The starting design is an antibody Fv set against TusB, a sulfurtransferase complex subunit from Simiduia. Its heavy chain (HC) meets the target's lysine-rich loops and a short helix, while its light chain (LC) covers the N-terminus, neighbouring strands and another helix. All structures and binding outcomes here come from a model, and none has been measured.

Target sequence: MTTLHIVSKSLANADVQIALVTAQKKDAIVLIGDAVYALFDKSTIETKAKIFALSPDLNARGLDISTDTIQTIVELVDYAGFVKLTESHHPIVSWY

Starting design: VH: QVQLQESGPGLVKPSETLSLTCTVSGYSITIRFDWNWIRQPFGKGLEWMGYIDDDGDTNFNPSLKNRVTISRDTSKNQFSLKLSSVTAADTAVYYCARDQSGQGLDYWGQGTTVTVSS VL: DIQMTQSPSSLSASVGDRVTITCRASQDVDDFLNWYQQKPGKAPKLLIYYASMLKSGVPSRFSGSGSGTDYTFTISSLQPEDIATYFCQQSWDDVYTFGGGTKLEIK

The predicted pose of the binder on its target:
């Protein structure tokens, strides 16, 4: 199984940045909570891992990326998709 | 928007080298992702040929390894396929495609047909 | 390299039917198993990645399941626009391999 990194705090945080740069190609990063704001500051997103963002958390913040080029590097997931990520990846590491 | 587009000759003579280029727009090939070549003979299945990653490292299908080269030109945001010593069996539609480390080929070119004709 | 055995090779079904396509890998692929739809004259389109993750914008009637060596792709209620060839693909090892494809037709 590959690692799922759940990120809920700012990507500007040094520990989160270390997680992003050390993640391996087959790992996954899922942005939840306030971490979804990183989609509007793409300079903080540098990783080899696949990047997901929880669409309910975007919606709760009134954020819409449907016309943004960030969609070419980030996959949106709903709650069902988030659950599937947690089931298909091990270990799970949270950056709270 | 990220777009991939194949280009190159549609006709290649047997024993020569097939050469194709994929031009990527809307994203730099040096930032992330694996940049792949896939081919499909008419009416048949898909065959992965190899990739070049964002660091410039390559990986090839062993069944083609001695004949395949994948390279890139970062100044033009292009990556290229060379397949040496072609035969009629190499006649196919050739696609370039982007992949996130095996988590799916999510952007594809439209494909280009190459015919090897004696 | 990892051999992918996809079945059936062709399938005819009626609109509204549940359609099931299977892939068996020659070894464990740790859920690195993707499903593609290809319509005539077009490039393949990714539908399902990582065995069961639905690609954004793909209708929910498509689903994937399975683990280890045995994977299943399902269309819960077949629609006329689902006429296509479907491929599985493993991406666990360094050499990606595709299943032989399933040509889906509407009766």
């Amino acid at each position: 199984m590959t690692t799922l990194h759940i990120v809920s705090k700012s990507l500007a945080n040094a520990d989160v940045q270390i997680a992003l740069v050390t993640a391996q190609k087959k790992d996954a990063i899922v942005l939840i909570g306030d971490a979804v704001y990183a989609l509007f500051d793409k300079s903080t997103i540098e990783t080899k891992a696949k990047i997901f963002a929880l669409s309910p958390d975007l919606n709760a913040r009134g954020l819409d990326i449907s016309t943004d080029t960030i969609q070419t590097i980030v996959e949106l997931v709903d709650y069902a998709g988030f659950v599937k990520l947690t089931e298909s990846h091990h270990p799970i590491v949270s950056w709270y | 928007q990220v777009q991939l587009q194949e280009s190159g000759p549609g006709l290649v003579k047997p024993s020569e080298t097939l050469s194709l280029t994929c031009t990527v727009s809307g994203y730099s090939i040096t930032i992330r992702f694996d940049w792949n070549w896939i081919r499909q003979p008419f009416g048949k299945g898909l065959e992965w040929m190899g990739y070049i990653d964002d660091d410039g490292d390559t990986n090839f299908n062993p069944s083609l390894k001695n004949r395949v080269t994948i390279s890139r030109d970062t100044s033009k945001n292009q990556f290229s396929l060379k397949l040496s010593s072609v035969t009629a069996a190499d006649t196919a539609v050739y696609y370039c495609a982007r992949d996130q480390s095996g988590q799916g080929l999510d952007y594809w070119g439209q494909g280009t047909t190459v015919t090897v004709s004696s | 390299d990892i051999q992918m055995t996809q079945s059936p090779s062709s399938l005819s079904a009626s609109v509204g039917d549940r359609v099931t396509i299977t892939c068996r890998a020659s070894q464990d692929v740790d859920d690195f198993l993707n499903w593609y739809q290809q319509k005539p004259g077009k490039a393949p389109k990714l539908l399902i990645y990582y065995a069961s993750m639905l690609k954004s914008g793909v209708p929910s009637r498509f689903s994937g399941s399975g683990s280890g060596t045995d994977y299943t792709f399902t269309i819960s209620s077949l629609q006329p626009e689902d006429i296509a060839t479907y491929f599985c693909q493993q991406s666990w090892d360094d050499v990606y391999t595709f299943g032989g494809g399933t040509k889906l037709e509407i009766k």

Numbering is sequential along each chain, and residues without an HC or LC label belong to the target. At the outset, HC Asp34 and HC Asp53 form salt bridges with Lys25, and HC Asp54 and HC Asp55 with Lys48. HC aromatics rest against Thr72 and Ile73, and LC Lys55 pairs with Glu75. Each round makes substitutions in the template, the best design so far, and is compared with it.

What does HC Arg32Leu do in CDR-H1?

Prediction: It ranks about level with the template. Arginine hydrogen-bonds to the backbone of Thr47 and Ala49 and touches Ile51, whereas leucine lies against Lys48. Both salt bridges to Lys48 also disappear, so these polar contacts seem dispensable or offset by the new packing.

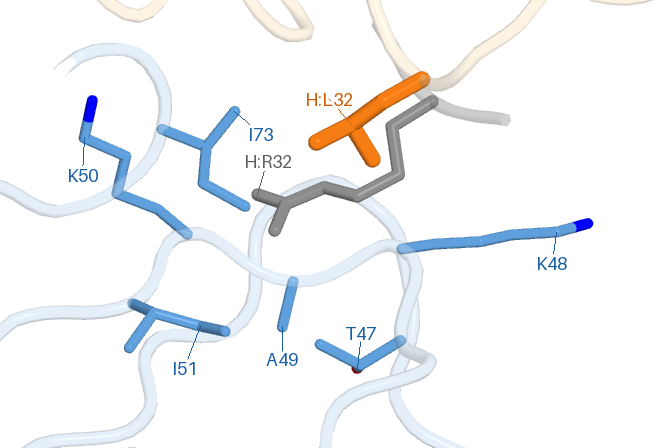
HC Arg32Leu near Thr47, Lys48, Ala49 and Ile51, with the old side chain gray, the new one orange and target residues blue. In every panel, a dashed line is a polar contact in that particular model; the discussion ignores those that don't recur across predictions.

How does HC Asp55Glu + LC Asp31Gly fare?

Prediction: The score is essentially unchanged. The longer acid in CDR-H2 keeps its bridge to Lys48, though HC Asp54 loses its own. Glycine in CDR-L1 removes only a faint contact with Ser88. LC Tyr50 also leaves Ser88, while HC Arg32 reaches Ile73, possibly balancing the losses.

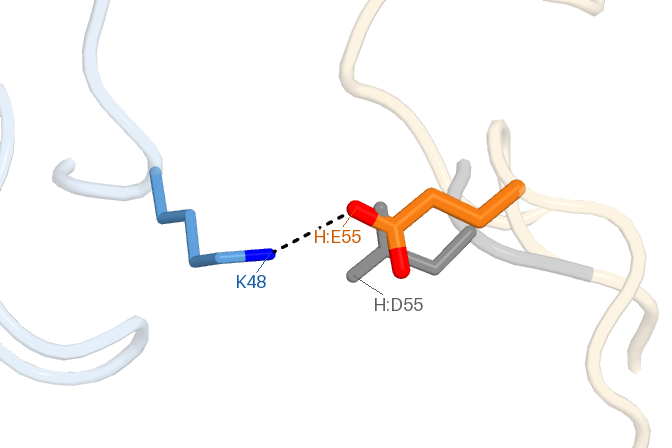
HC Asp55Glu beside Lys48.

What comes of HC Tyr27Leu + HC Tyr107Gln?

Prediction: The pair ranks neither higher nor lower. Leucine in CDR-H1 preserves the nonpolar contact with Ile73, while glutamine in CDR-H3 gives up the contact with Thr72. This helix apparently does not need both rings.

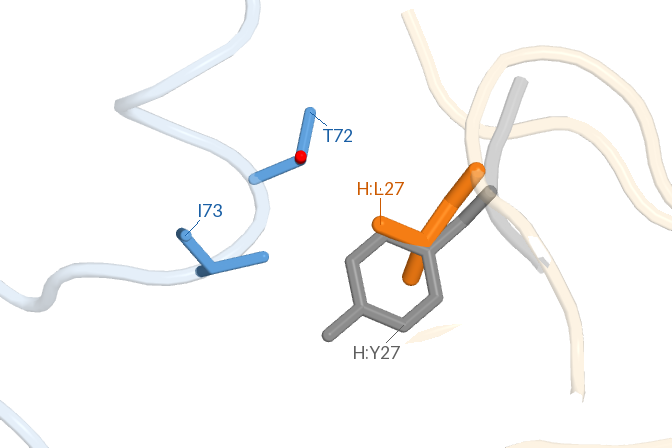
HC Tyr27Leu with Thr72 and Ile73.

And HC Tyr107Gly + LC Tyr50Phe?

Prediction: The design roughly ties with the template. Glycine leaves Thr72. In CDR-L2, phenylalanine stays against His89 but, lacking the hydroxyl, loses the hydrogen bonds to Thr2 and the Ser88 backbone. Those bonds probably add little.

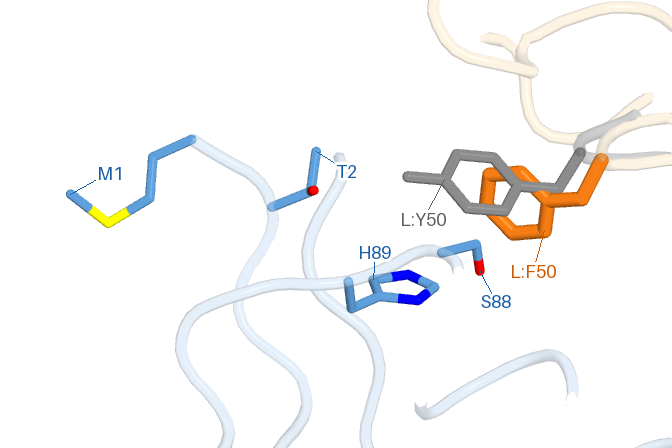
LC Tyr50Phe among Met1, Thr2, Ser88 and His89.

Where does HC Tyr107Phe rank?

Prediction: It sits about even with the template. Either ring lies against Thr72. With glutamine and glycine also tolerated in paired substitutions, this position looks permissive.

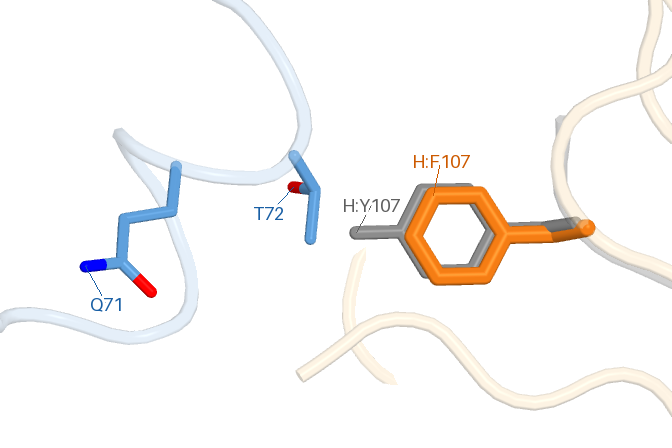
HC Tyr107Phe next to Gln71 and Thr72.

What happens with HC Ser101Gly in CDR-H3?

Prediction: It is superior by the score and becomes the template. Serine presses against Lys25 and hydrogen-bonds to its backbone, while glycine only grazes Lys25 and Lys26. Lost contacts do not explain a gain. Glycine may let the loop fit more closely or bend more easily.

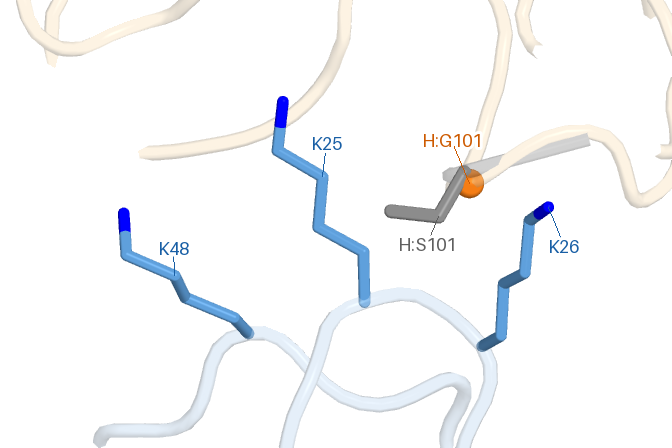
HC Ser101Gly near Lys25, Lys26 and Lys48.

How does LC Trp92Asp in CDR-L3 compare?

Prediction: The ranking hardly moves. This residue hydrogen-bonds to Lys26 through its backbone, which aspartate does as well as tryptophan. The new charge finds no salt bridge.

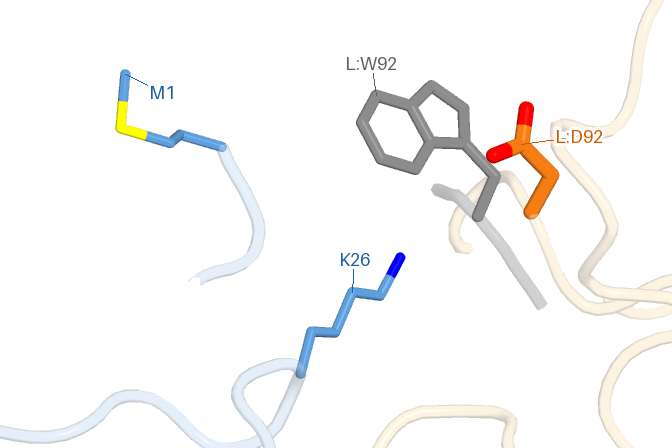
LC Trp92Asp with Met1 and Lys26.

What follows from HC Arg32Leu + HC Asp54Trp?

Prediction: This pair ranks lower. Leucine loses arginine's contacts with Ala49 and Ile51 and only skims Thr47 and Lys48. Tryptophan replaces a salt bridge to Lys48 with bulky packing. Since the leucine alone is neutral in the earlier template, suspicion falls on tryptophan or the combination.

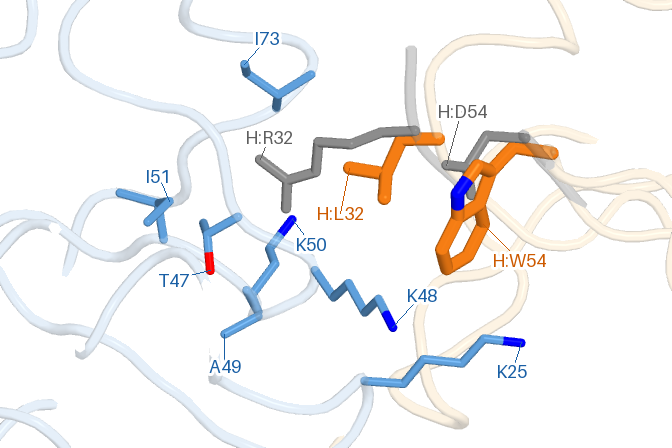
HC Arg32Leu + HC Asp54Trp around Thr47, Lys48, Ala49 and Ile51.

What is the effect of LC Tyr49Lys in the framework?

Prediction: It is inferior by the score. Tyrosine lies across Lys50, Phe52 and Glu75. Lysine keeps touching Phe52 and bridges to Glu75, but brings positive charge close to Lys50, and HC Arg32 and HC Asp54 lose contacts too. Repulsion and the missing ring plausibly outweigh the new bridge.

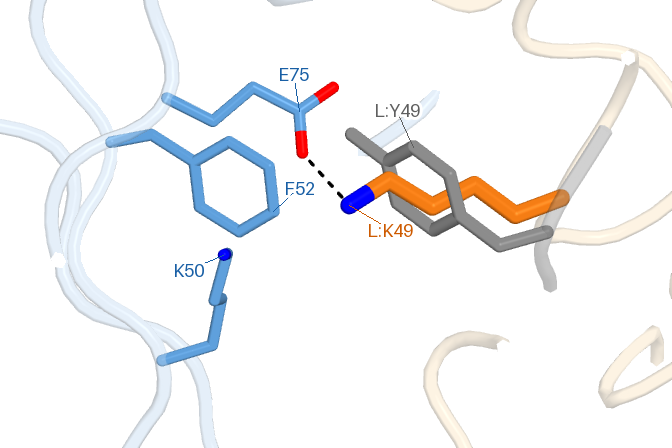
LC Tyr49Lys facing Lys50, Phe52 and Glu75.

How does HC Gln100Tyr fare in CDR-H3?

Prediction: The design ranks lower. Tyrosine retains glutamine's hydrogen bond to the Lys48 backbone, but leaves Lys50 to lie against Lys25, Lys48 and Ala49. HC Asp54 loses its salt bridge. The ring may crowd these loops while leaving Lys50 less well partnered.

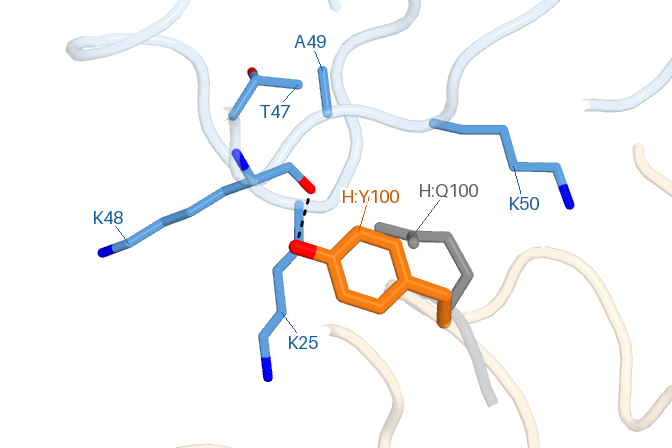
HC Gln100Tyr among Lys25, Lys48, Ala49 and Lys50.

What about LC Ser91Asn in CDR-L3?

Prediction: By the score, it is inferior. Both residues make only glancing contact with Lys26. However, HC Gln100 loses its bond to the Lys48 backbone and HC Gln103 gains contact with Phe52, suggesting that the larger side chain disturbs CDR-H3.

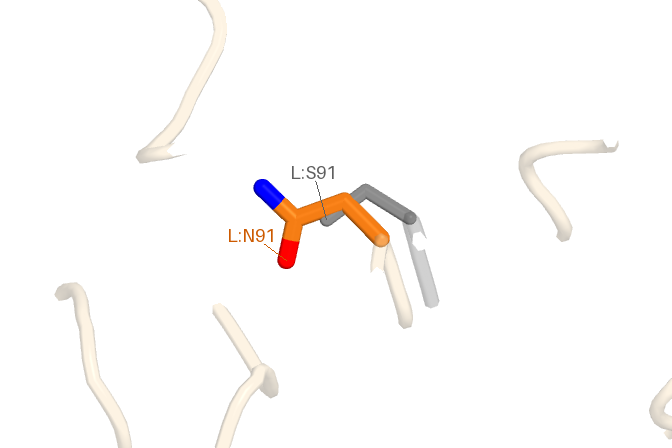
LC Ser91Asn, with no target residue close enough to be drawn.

Where does LC Asp94Asn land?

Prediction: It ranks much the same as the template. Neither residue at this CDR-L3 position holds a lasting contact with the target, so the charge seems unimportant. LC Trp92 loses its backbone bond to Lys26 without evident cost.

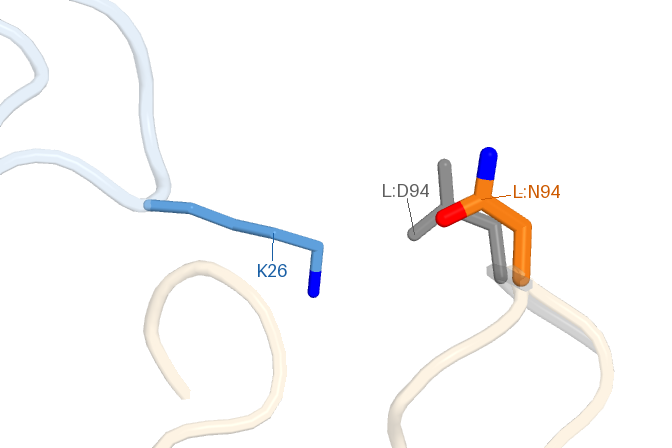
LC Asp94Asn with Lys26.

What does HC Gly101Ile do?

Prediction: It ranks lower. Isoleucine turns glycine's light touch on Lys25 and Lys26 into real packing, and LC Trp92 also settles against Lys26. The added contact brings no benefit, perhaps because a branched side chain constrains the loop.

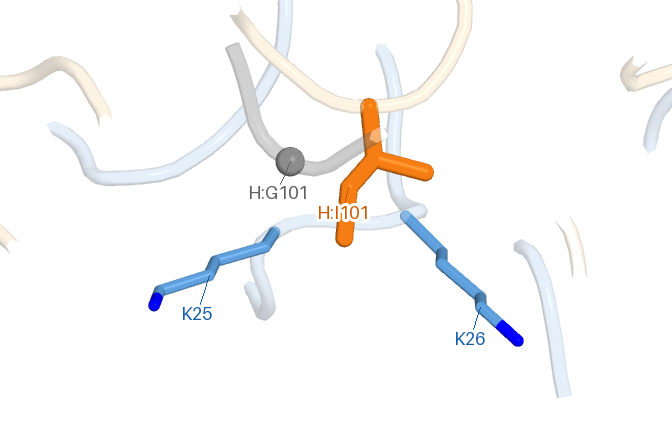
HC Gly101Ile against Lys25 and Lys26.

And HC Gly101Ala?

Prediction: Alanine is inferior by the score. Its methyl group rests on Lys25, which glycine only brushes. Serine, isoleucine and alanine all trail glycine, suggesting that this spot favors having no side chain.

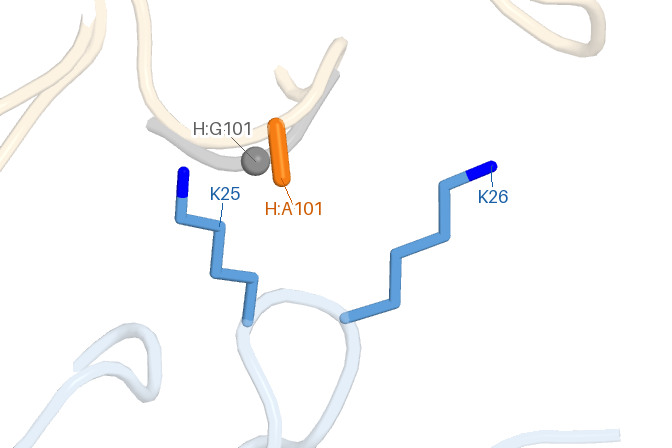
HC Gly101Ala beside Lys25 and Lys26.

What results from HC Asp54Ala + LC Ser91Lys?

Prediction: The combination ranks lower. Alanine gives up the salt bridge to Lys48, and the new lysine, like serine, scarcely reaches Lys26. The two effects cannot be separated, though the result fits the earlier cost of enlarging LC Ser91.

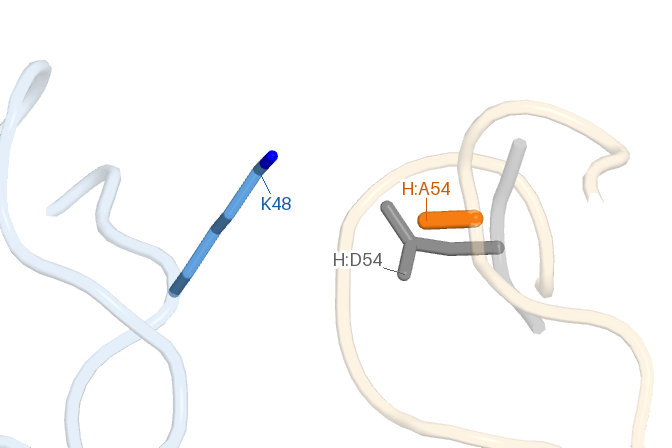
HC Asp54Ala near Lys48.

How does HC Asp54Ser + HC Gln100Asp compare?

Prediction: It ranks far higher and becomes the template. Serine drops the bridge to Lys48. Aspartate loses glutamine's bond to the Lys48 backbone, but stays against Lys50 and forms a salt bridge with it. HC Arg32 gains contacts with Thr47 and the Ile73 backbone, and HC Asp99 replaces HC Asp53 at Lys25. Pairing the charge of Lys50 is a plausible cause, though neither substitution is tested alone.

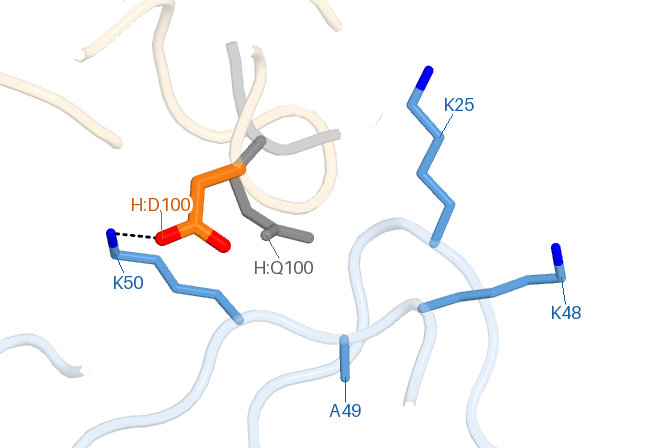
HC Gln100Asp with Lys25, Lys48, Ala49 and Lys50.

What happens with HC Gln103Val + HC Gly104His in CDR-H3?

Prediction: The pair is superior by the score and is carried forward. Valine keeps glutamine's contact with Lys50. Histidine, where glycine had no stable contact, lies along Lys50 and hydrogen-bonds to it. HC Gly102 gains a backbone bond to Lys26, HC Asp53 takes Lys25 back from HC Asp99, and LC Tyr50 leaves Ser88. Enclosing Lys50 more fully may explain the gain, but the credit belongs to the pair.

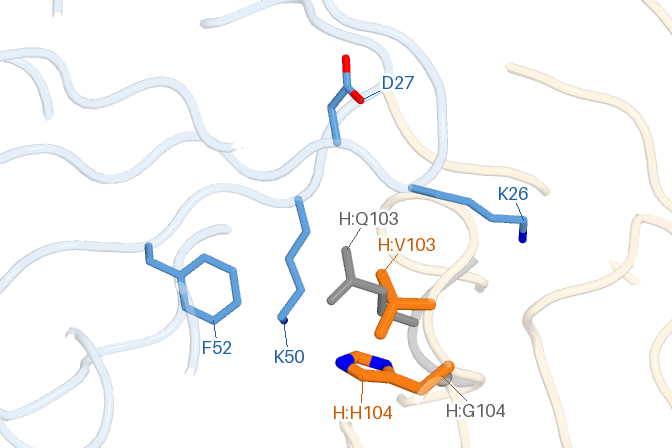
HC Gln103Val + HC Gly104His near Lys26, Asp27, Lys50 and Phe52.

The best design overall carries HC Asp54Ser + HC Gln100Asp + HC Ser101Gly + HC Gln103Val + HC Gly104His, with the LC unchanged. It ranks far higher than the start, and its interface is predicted with confidence.

Final design: VH: QVQLQESGPGLVKPSETLSLTCTVSGYSITIRFDWNWIRQPFGKGLEWMGYIDSDGDTNFNPSLKNRVTISRDTSKNQFSLKLSSVTAADTAVYYCARDDGGVHLDYWGQGTTVTVSS VL: DIQMTQSPSSLSASVGDRVTITCRASQDVDDFLNWYQQKPGKAPKLLIYYASMLKSGVPSRFSGSGSGTDYTFTISSLQPEDIATYFCQQSWDDVYTFGGGTKLEIK

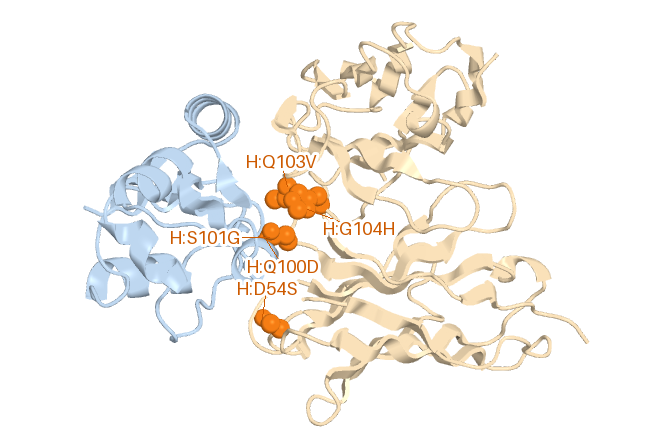
The whole final complex, with the target pale blue, the binder pale orange and side chains that differ from the start as orange spheres.

What does this target want from a binder? The predictions favor a CDR-H3 built around Lys50, on a target strand, with an acid at HC 100, valine and histidine at HC 103 and 104, and the ring of LC Tyr49 alongside. They favor glycine at HC 101, whose backbone bonds to that of Lys26 in the final model, and a small serine at LC 91.

The modelled interface also retains HC Asp34 and HC Asp53 at Lys25, LC Lys55 at Glu75, and nonpolar contacts with Ile73 and Leu85, although no round isolates their worth. Salt bridges to Lys48 appear optional, and HC 107, LC 92 and LC 94 tolerate the changes tried. The predictions argue against added positive charge beside Lys50, a side chain at HC 101, a bulky ring at HC 100 or perhaps HC 54, and larger residues at LC 91.